Student: Which surface of the target, a gammaproteobacterial GPI inositol-deacylase PGAP1-like alpha/beta domain-containing protein, does this 72-residue minibinder cover?

Target: MTRIQRKPKLVLVHGIFNTGSVMTWMRKQFESQGFECFTPTLKPFDGRYGVEYAAKSLKSQIEHEYGENQNIVIIGFSMGGIVARYYLQNLDGYARTSHLFTISSPHAGSYMAYLPYPSKAMKQLRPDSELLQSLDESADRLNGLKLYSYRTSIDCTIVPSTSSHWELAENKKFFVALHLSMVFSSQLTNEILARLNE

Starting binder: MAELERLLNAILDELDAGDTDDASDDDKTFRSAAKIEISMILAFARQNAGNPDLPADQKAKAQIFYDKLLAQ

The two are predicted to dock like this:
């Protein structure tokens, strides 16, 4: 008798100035297809203590929800994709994760991050920041994962929108009205479902 | 720039007008998060427009932001 593979458990990670509730529409779509989902809230919402702090919180919440050994898929929206990369690359998340989907995540930074808001994460999301360079230098730790990066053609939060292009990932472009609209898109959600069923 | 700001303010007004007790939780979540997103864009757009004391390097960063946004 061949062992029966269970569906992976999903972690949906919100962006800066959001909570886990922003991911709930997507969560409901995946739950309707039989996936178990977790939508952690990473505080403080403004990223005041930086990406590393948010990633440590993410690790702790994943372990509380799913334990240390459950295979997971991570879907990260905006800053949440960068937080997920830190978790995977620096906090050993790669060992229990099969897929990373990033949705409008600033892999090459965003010029919006020059807004003079006193947040460590905001500074870390600027083009050519030390954090982003470090994540690129340690990206070989992701070699065992399937990587996807999705962006919209016009994005007023990730500027330029092509900063979400990620050389290591399978990239796909969508058309939505707002940066936020990406996590309310059935077309994007269906793309993720298709990749999960491969 | 003034036209973009006018458009963004009009969208904020429509988000406020559509915020009703009958709206679904998902619609309320979208509207709340969209207001934050648009407010951040407006805050950045406004840092050049009405502040003669803004440091030159910050003006340059805001201009680069606008140039890249419009090139999309």
């Amino acid at each position: 008798m061949t062992r029966i593979q269970r569906k992976p458990k999903l972690v949906l990670v919100h962006g800066i100035f959001n909570t886990g509730s922003v991911m709930t529409w997507m969560r409901k779509q995946f739950e309707s297809q039989g996936f178990e989902c977790f939508t952690p809230t990473l505080k403080p919402f403004d990223g005041r203590y930086g990406v590393e702090y948010a990633a440590k919180s993410l690790k702790s919440q994943i372990e509380h929800e799913y334990g240390e050994n459950q295979n997971i898929v991570i879907i990260g929206f905006s800053m949440g994709g960068i937080v997920a990369r830190y978790y995977l690359q620096n906090l050993d998340g790669y060992a229990r994760t099969s897929h990373l989907f990033t949705i409008s995540s600033p892999h090459a930074g965003s010029y919006m991050a020059y807004l003079p808001y006193p947040s460590k994460a905001m500074k870390q999301l600027r083009p050519d920041s030390e954090l982003l360079q470090s994540l690129d230098e340690s990206a070989d730790r992701l070699n065992g994962l399937k990587l996807y990066s999705y962006r919209t053609s016009i994005d007023c939060t990730i500027v330029p929108s092509t900063s979400s292009h990620w050389e290591l990932a399978e990239n796909k472009k969508f058309f939505v009205a707002l940066h936020l609209s990406m996590v309310f898109s059935s077309q994007l959600t269906n793309e993720i479902l298709a990749r999960l069923n491969e | 720039m003034a036209e973009l700001e006018r458009l963004l303010n009009a969208i904020l007004d429509e988000l406020d007008a559509g915020d009703t007790d009958d709206a679904s939780d998902d619609d309320k979540t979208f509207r709340s998060a969209a207001k934050i997103e648009i407010s951040m864009i407006l805050a950045f757009a406004r840092q050049n427009a009405g502040n003669p004391d803004l440091p030159a390097d910050q003006k340059a960063k805001a201009q680069i932001f606008y140039d890249k946004l419009l090139a999309q």

Tutor: A largely hydrophobic one. Binder helix 2 lies across the target's Trp25, Phe17, Leu180 and Met112, while helix 3 covers its Tyr111, Tyr114 and Val159. All structures and binding changes here are computed, not measured.

Student: Taking that binder as the template, what about valine in place of its Phe44 and tryptophan in place of Lys68?

Tutor: Predicted binding is far weaker. Phe44 normally rests against the target's Met112, Tyr114 and Leu115, and Lys68 against its Tyr111 and Pro160. The mutant cannot be placed reliably, and either swap could be responsible.

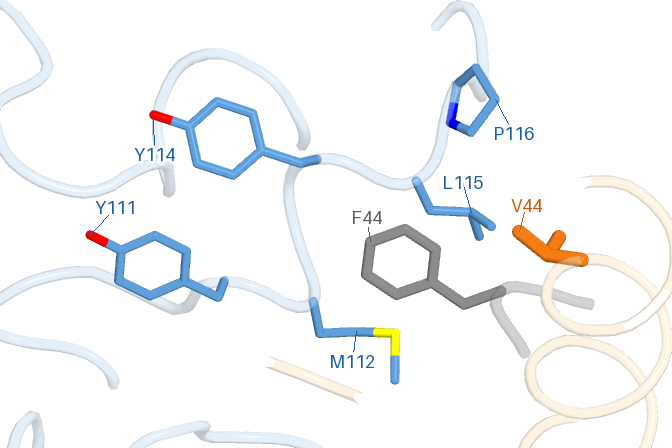
Valine (orange) replaces binder Phe44 (gray), with target Met112, Tyr114 and Leu115 in blue. Each close-up shows one of several predicted models, with close polar atoms joined by dashes; the text goes by what most predictions agree on, which may be fewer bonds.

Student: And leucine in place of both Phe30 and Phe44, on helix 2?

Tutor: That is predicted to be deleterious. Phe30 covers the target's Leu180 and Phe184 in the template. Leucine stays hydrophobic but may be too small at either site, though no dependable pose emerges to show this.

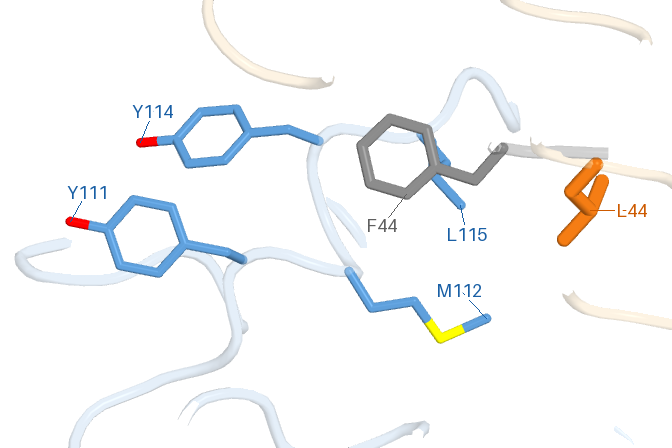
Leucine replaces binder Phe44 near target Met112, Tyr114 and Leu115.

Student: What about arginine in place of Lys61, on helix 3?

Tutor: Predicted binding is weaker. Both side chains are positive and both lean on the target's Tyr114, so the contacts don't explain the difference.

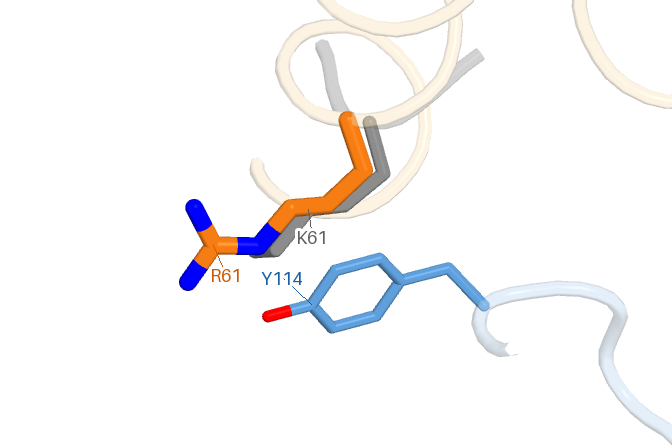
Arginine replaces binder Lys61 beside target Tyr114.

Student: Leucine in place of Asp19, in a loop?

Tutor: Predicted binding is stronger, and this mutant becomes the template. Neither residue touches the target consistently, so the effect is presumably indirect. Elsewhere, binder Glu37 gains a hydrogen bond to target Thr157, while Phe30 reaches target Ser181 and Gln58 meets target Pro116.

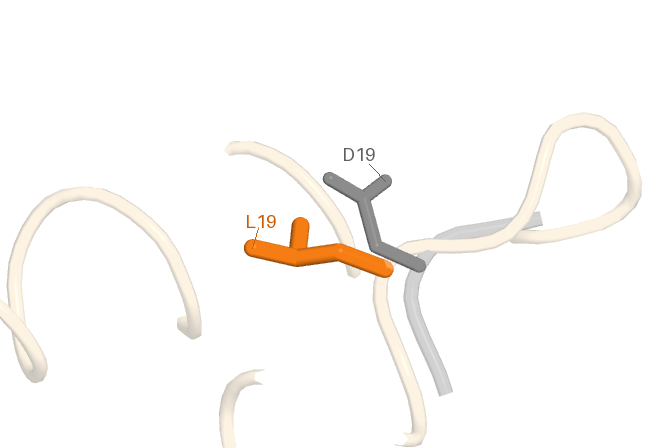
Leucine replaces binder Asp19.

Student: How about glycine in place of Asp26 and phenylalanine in place of Glu37, both on helix 2?

Tutor: The pair is predicted to be strongly deleterious. In the template, Asp26 touches the target's Trp25 and forms a salt bridge with its Lys28, while Glu37 hydrogen-bonds to its Thr157 and the backbone of His179 and Leu180. Neither replacement can supply those polar links, which may be why the binding position becomes uncertain.

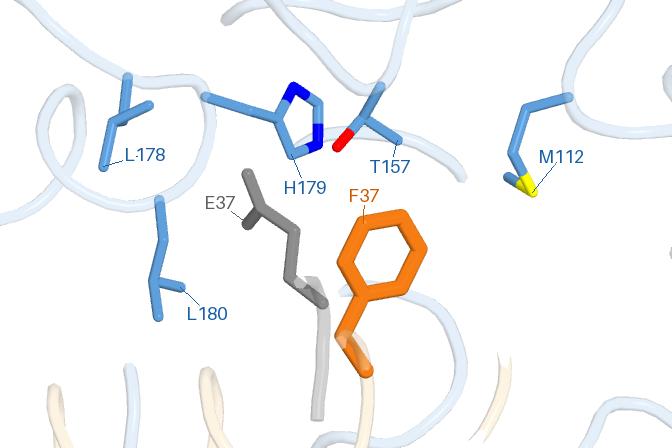
Phenylalanine replaces binder Glu37 near target Thr157, His179 and Leu180.

Student: And tyrosine in place of Asp26, with isoleucine in place of Glu37?

Tutor: Predicted binding is much weaker, with no trustworthy pose. Tyrosine lacks the charge to pair with target Lys28, and isoleucine's side chain cannot accept hydrogen bonds. Probably at least one of the carboxylates matters.

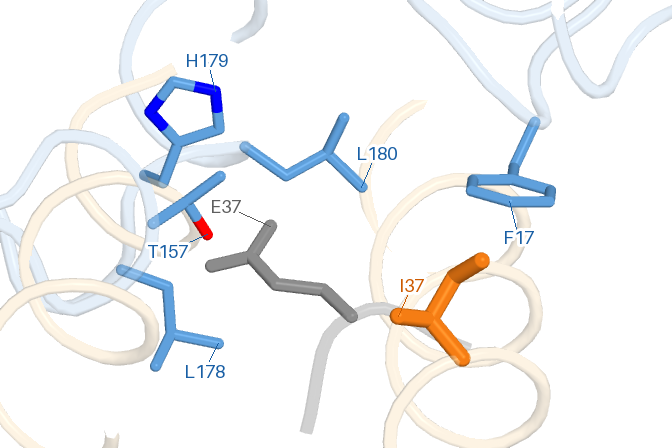
Isoleucine replaces binder Glu37 near target Thr157, His179 and Leu180.

Student: What of aspartate in place of Ala17, on helix 1, plus arginine in place of Lys61?

Tutor: Together they are predicted to be deleterious. Position 17 has no lasting contact either way, and arginine still meets target Tyr114. Binder Gln58, however, loses its hydrogen bond to that tyrosine's backbone and its contact with target Pro116. Given its effect alone, arginine could account for the decline.

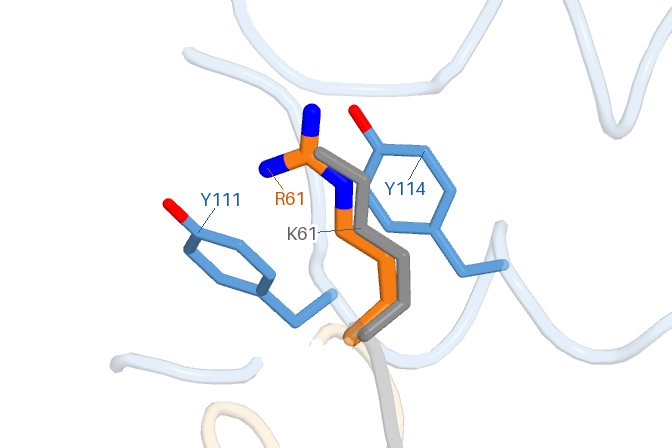
Arginine replaces binder Lys61 near target Tyr111 and Tyr114.

Student: Phenylalanine in place of Lys61 and tyrosine in place of Leu69, on helix 3?

Tutor: Predicted binding is far weaker. The binder shifts, taking position 61 from target Tyr114 to Cys156. Leu69 sits against the target's Cys156 and Val159, whereas tyrosine finds no steady partner, and binder Gln58 and Ile64 lose contacts too. The rings may not fit the original arrangement.

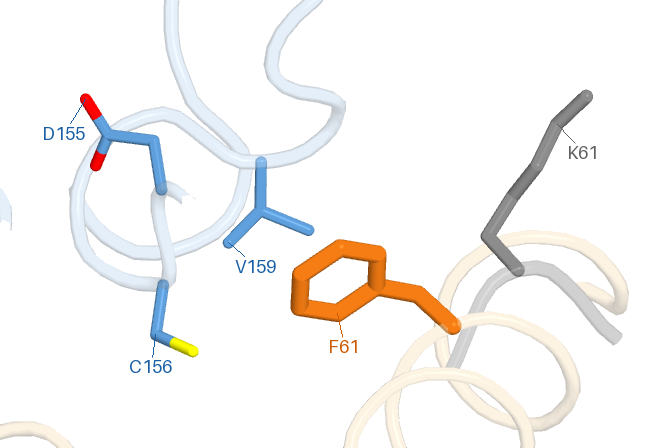
Phenylalanine replaces binder Lys61 near target Asp155, Cys156 and Val159.

Student: On the same helix, serine in place of Ala60 and methionine in place of Ala62?

Tutor: This mutant is predicted to be beneficial and becomes the template. Neither alanine, nor the serine, holds a target contact, but methionine reaches the target's Tyr114, Leu115 and Pro116. Binder Phe44 and Leu54 also pick up that proline, although Glu37 loses its bonds to the target backbone. A flexible hydrophobic chain plausibly suits this patch, but the two swaps aren't separated.

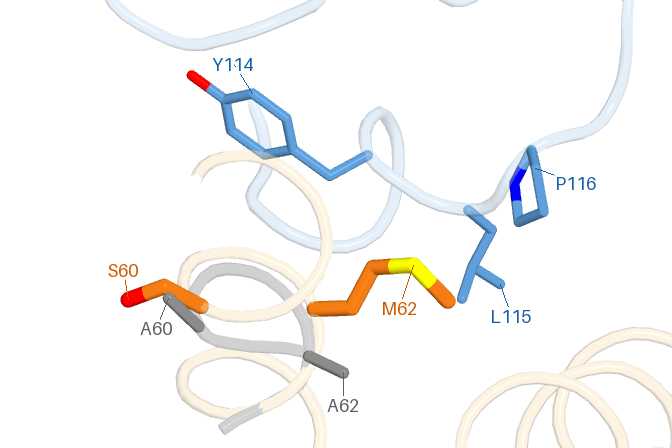
Methionine and serine replace binder Ala62 and Ala60, shown with target Tyr114, Leu115 and Pro116.

Student: What about arginine in place of Phe30 and phenylalanine in place of Ile41, on helix 2?

Tutor: Binding is predicted to be much weaker, and no clear pose remains. The template's Phe30 covers target Leu180, Ser181 and Phe184, and its Ile41 fits against target Met112 and Cys156. Charge on a greasy patch, crowding, or both could be at fault.

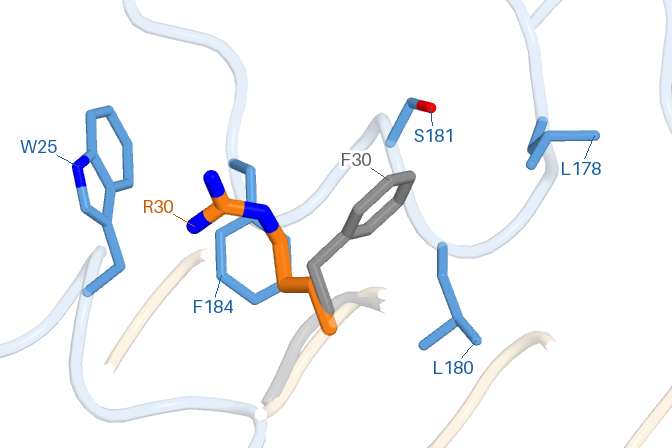
Arginine replaces binder Phe30 near target Leu180, Ser181 and Phe184.

Student: Leucine in place of Ile41, with alanine in place of Leu54 on helix 3?

Tutor: That is predicted to be neutral, so the template stays. Leucine, matching isoleucine in size, keeps target Met112 and Cys156, while alanine gives up target Pro116. Gains elsewhere, such as binder Ile36 meeting target Phe17, may offset the losses.

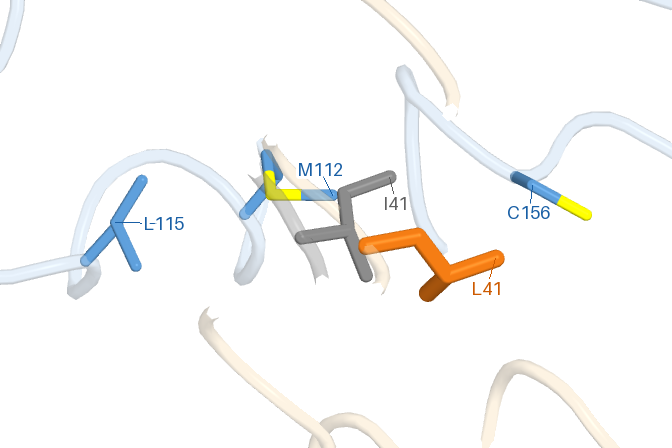
Leucine replaces binder Ile41 near target Met112, Leu115 and Cys156.

Student: Methionine in place of Ala34 on helix 2, and proline in place of Phe65 on helix 3?

Tutor: Predicted binding is far weaker. The binder moves, and methionine settles on the target's Leu178 and Leu180, which alanine only grazes. But Phe65 spans target Tyr111, Met112, Leu115 and Val159, whereas proline meets just Cys156. Losing the ring and straining the helix probably outweigh any gain.

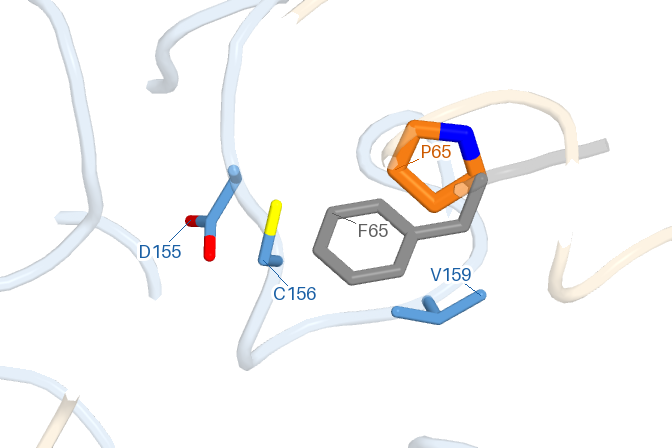
Proline replaces binder Phe65 near target Asp155, Cys156 and Val159.

Student: Serine in place of Glu37 and phenylalanine in place of Leu69?

Tutor: These are predicted to be highly deleterious, leaving the pose unresolved. Serine may be too short for glutamate's hydrogen bond to target Thr157, and phenylalanine too bulky for leucine's spot on target Cys156.

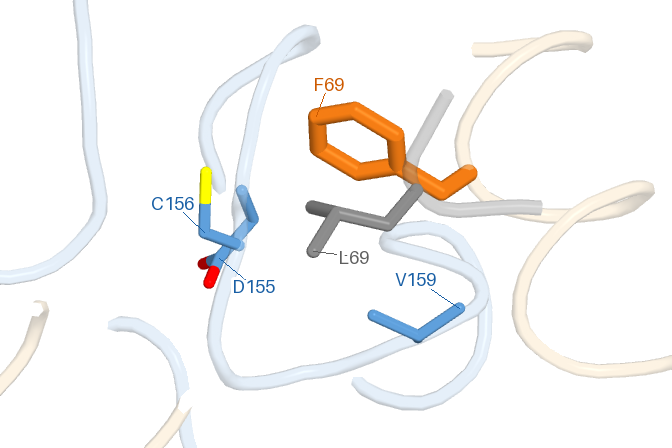
Phenylalanine replaces binder Leu69 near target Asp155, Cys156 and Val159.

Student: How does tryptophan in place of Lys61 fare with phenylalanine in place of Met62?

Tutor: Much weaker binding is predicted. Two flexible chains, lysine on target Tyr114 and methionine across target Tyr114 to Pro116, give way to rigid rings. These may fit poorly, though there is no reliable pose to inspect.

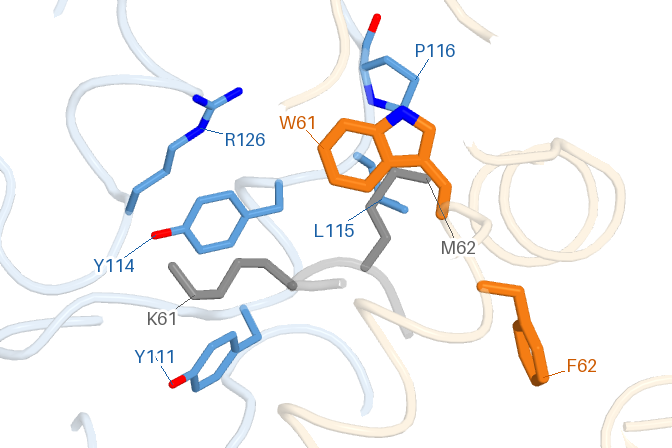
Tryptophan and phenylalanine replace binder Lys61 and Met62 near target Tyr114, Leu115 and Pro116.

Student: And tryptophan in place of Lys61 with isoleucine in place of Leu69?

Tutor: Predicted binding is again far weaker. The mutant's placement is too uncertain to say whether the contacts with target Tyr114 and Cys156 survive. Tryptophan is the shared suspect, but branched isoleucine also suits helices less well than leucine.

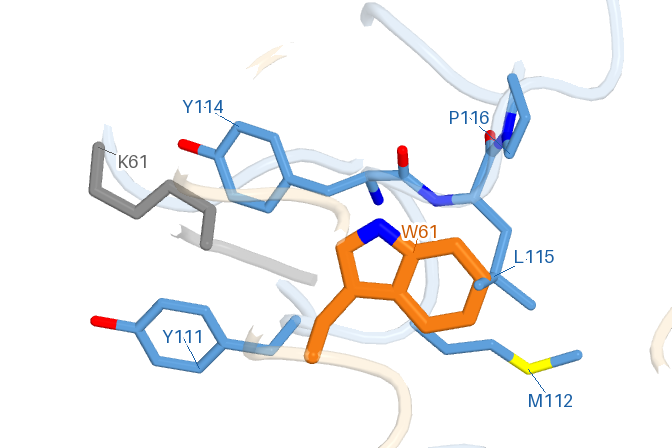
Tryptophan replaces binder Lys61 near target Tyr111 and Tyr114.

Student: What about glycine in place of Ser39 on helix 2, and isoleucine in place of Pro55 on helix 3?

Tutor: Predicted binding is far stronger, making this the template. Neither position has a steady target contact before or after, yet the binder repositions. Its Glu37 regains the backbone of target His179 and Leu180 and touches Leu178, while its Phe44 leaves target Leu115 and Pro116. Removing proline might let helix 3 settle differently, but the contacts establish no cause.

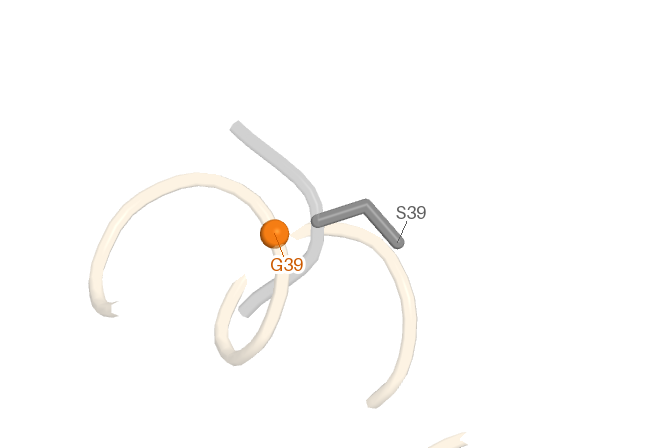
Glycine replaces binder Ser39.

Student: Which design comes out best overall?

Tutor: That one, with far stronger predicted binding than the start. It carries Leu19, Gly39, Ile55, Ser60 and Met62: MAELERLLNAILDELDAGLTDDASDDDKTFRSAAKIEIGMILAFARQNAGNPDLIADQKSKMQIFYDKLLAQ

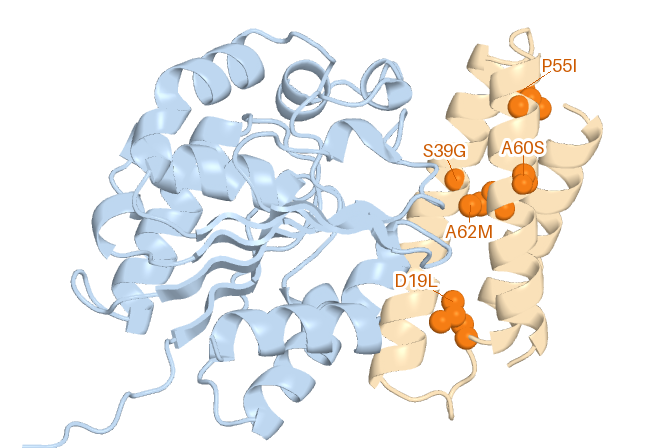
The final complex shows the target in pale blue, the binder in pale orange and the changed side chains as orange spheres.

Student: So what does this target want from a binder?

Tutor: The predictions favor hydrophobic packing with a few polar anchors. On helix 2, that means acidic Asp26 by target Lys28, Glu37 bonding to target Thr157 and the His179–Leu180 backbone, and aromatic Phe30 and Phe44 on the patches around target Leu180 and Met112. Binder Ile36 and Met40 cover target Phe17, and position 41 appears to accept isoleucine or leucine.

Helix 3 ends up on a different patch, with Lys61 bonding to target Ser153's backbone, Met62 on target Cys156 and Leu178, and Phe65 on target Ala177 and Leu178. Lessons from its earlier placement may therefore not all transfer.

The predictions disfavor mutants that strip the acidic or aromatic anchors, put arginine at 61, add rings at 61, 62 or 69, or put proline at 65, though most of that evidence comes from paired swaps. They also favor looking beyond the contact surface, where the largest gain arises.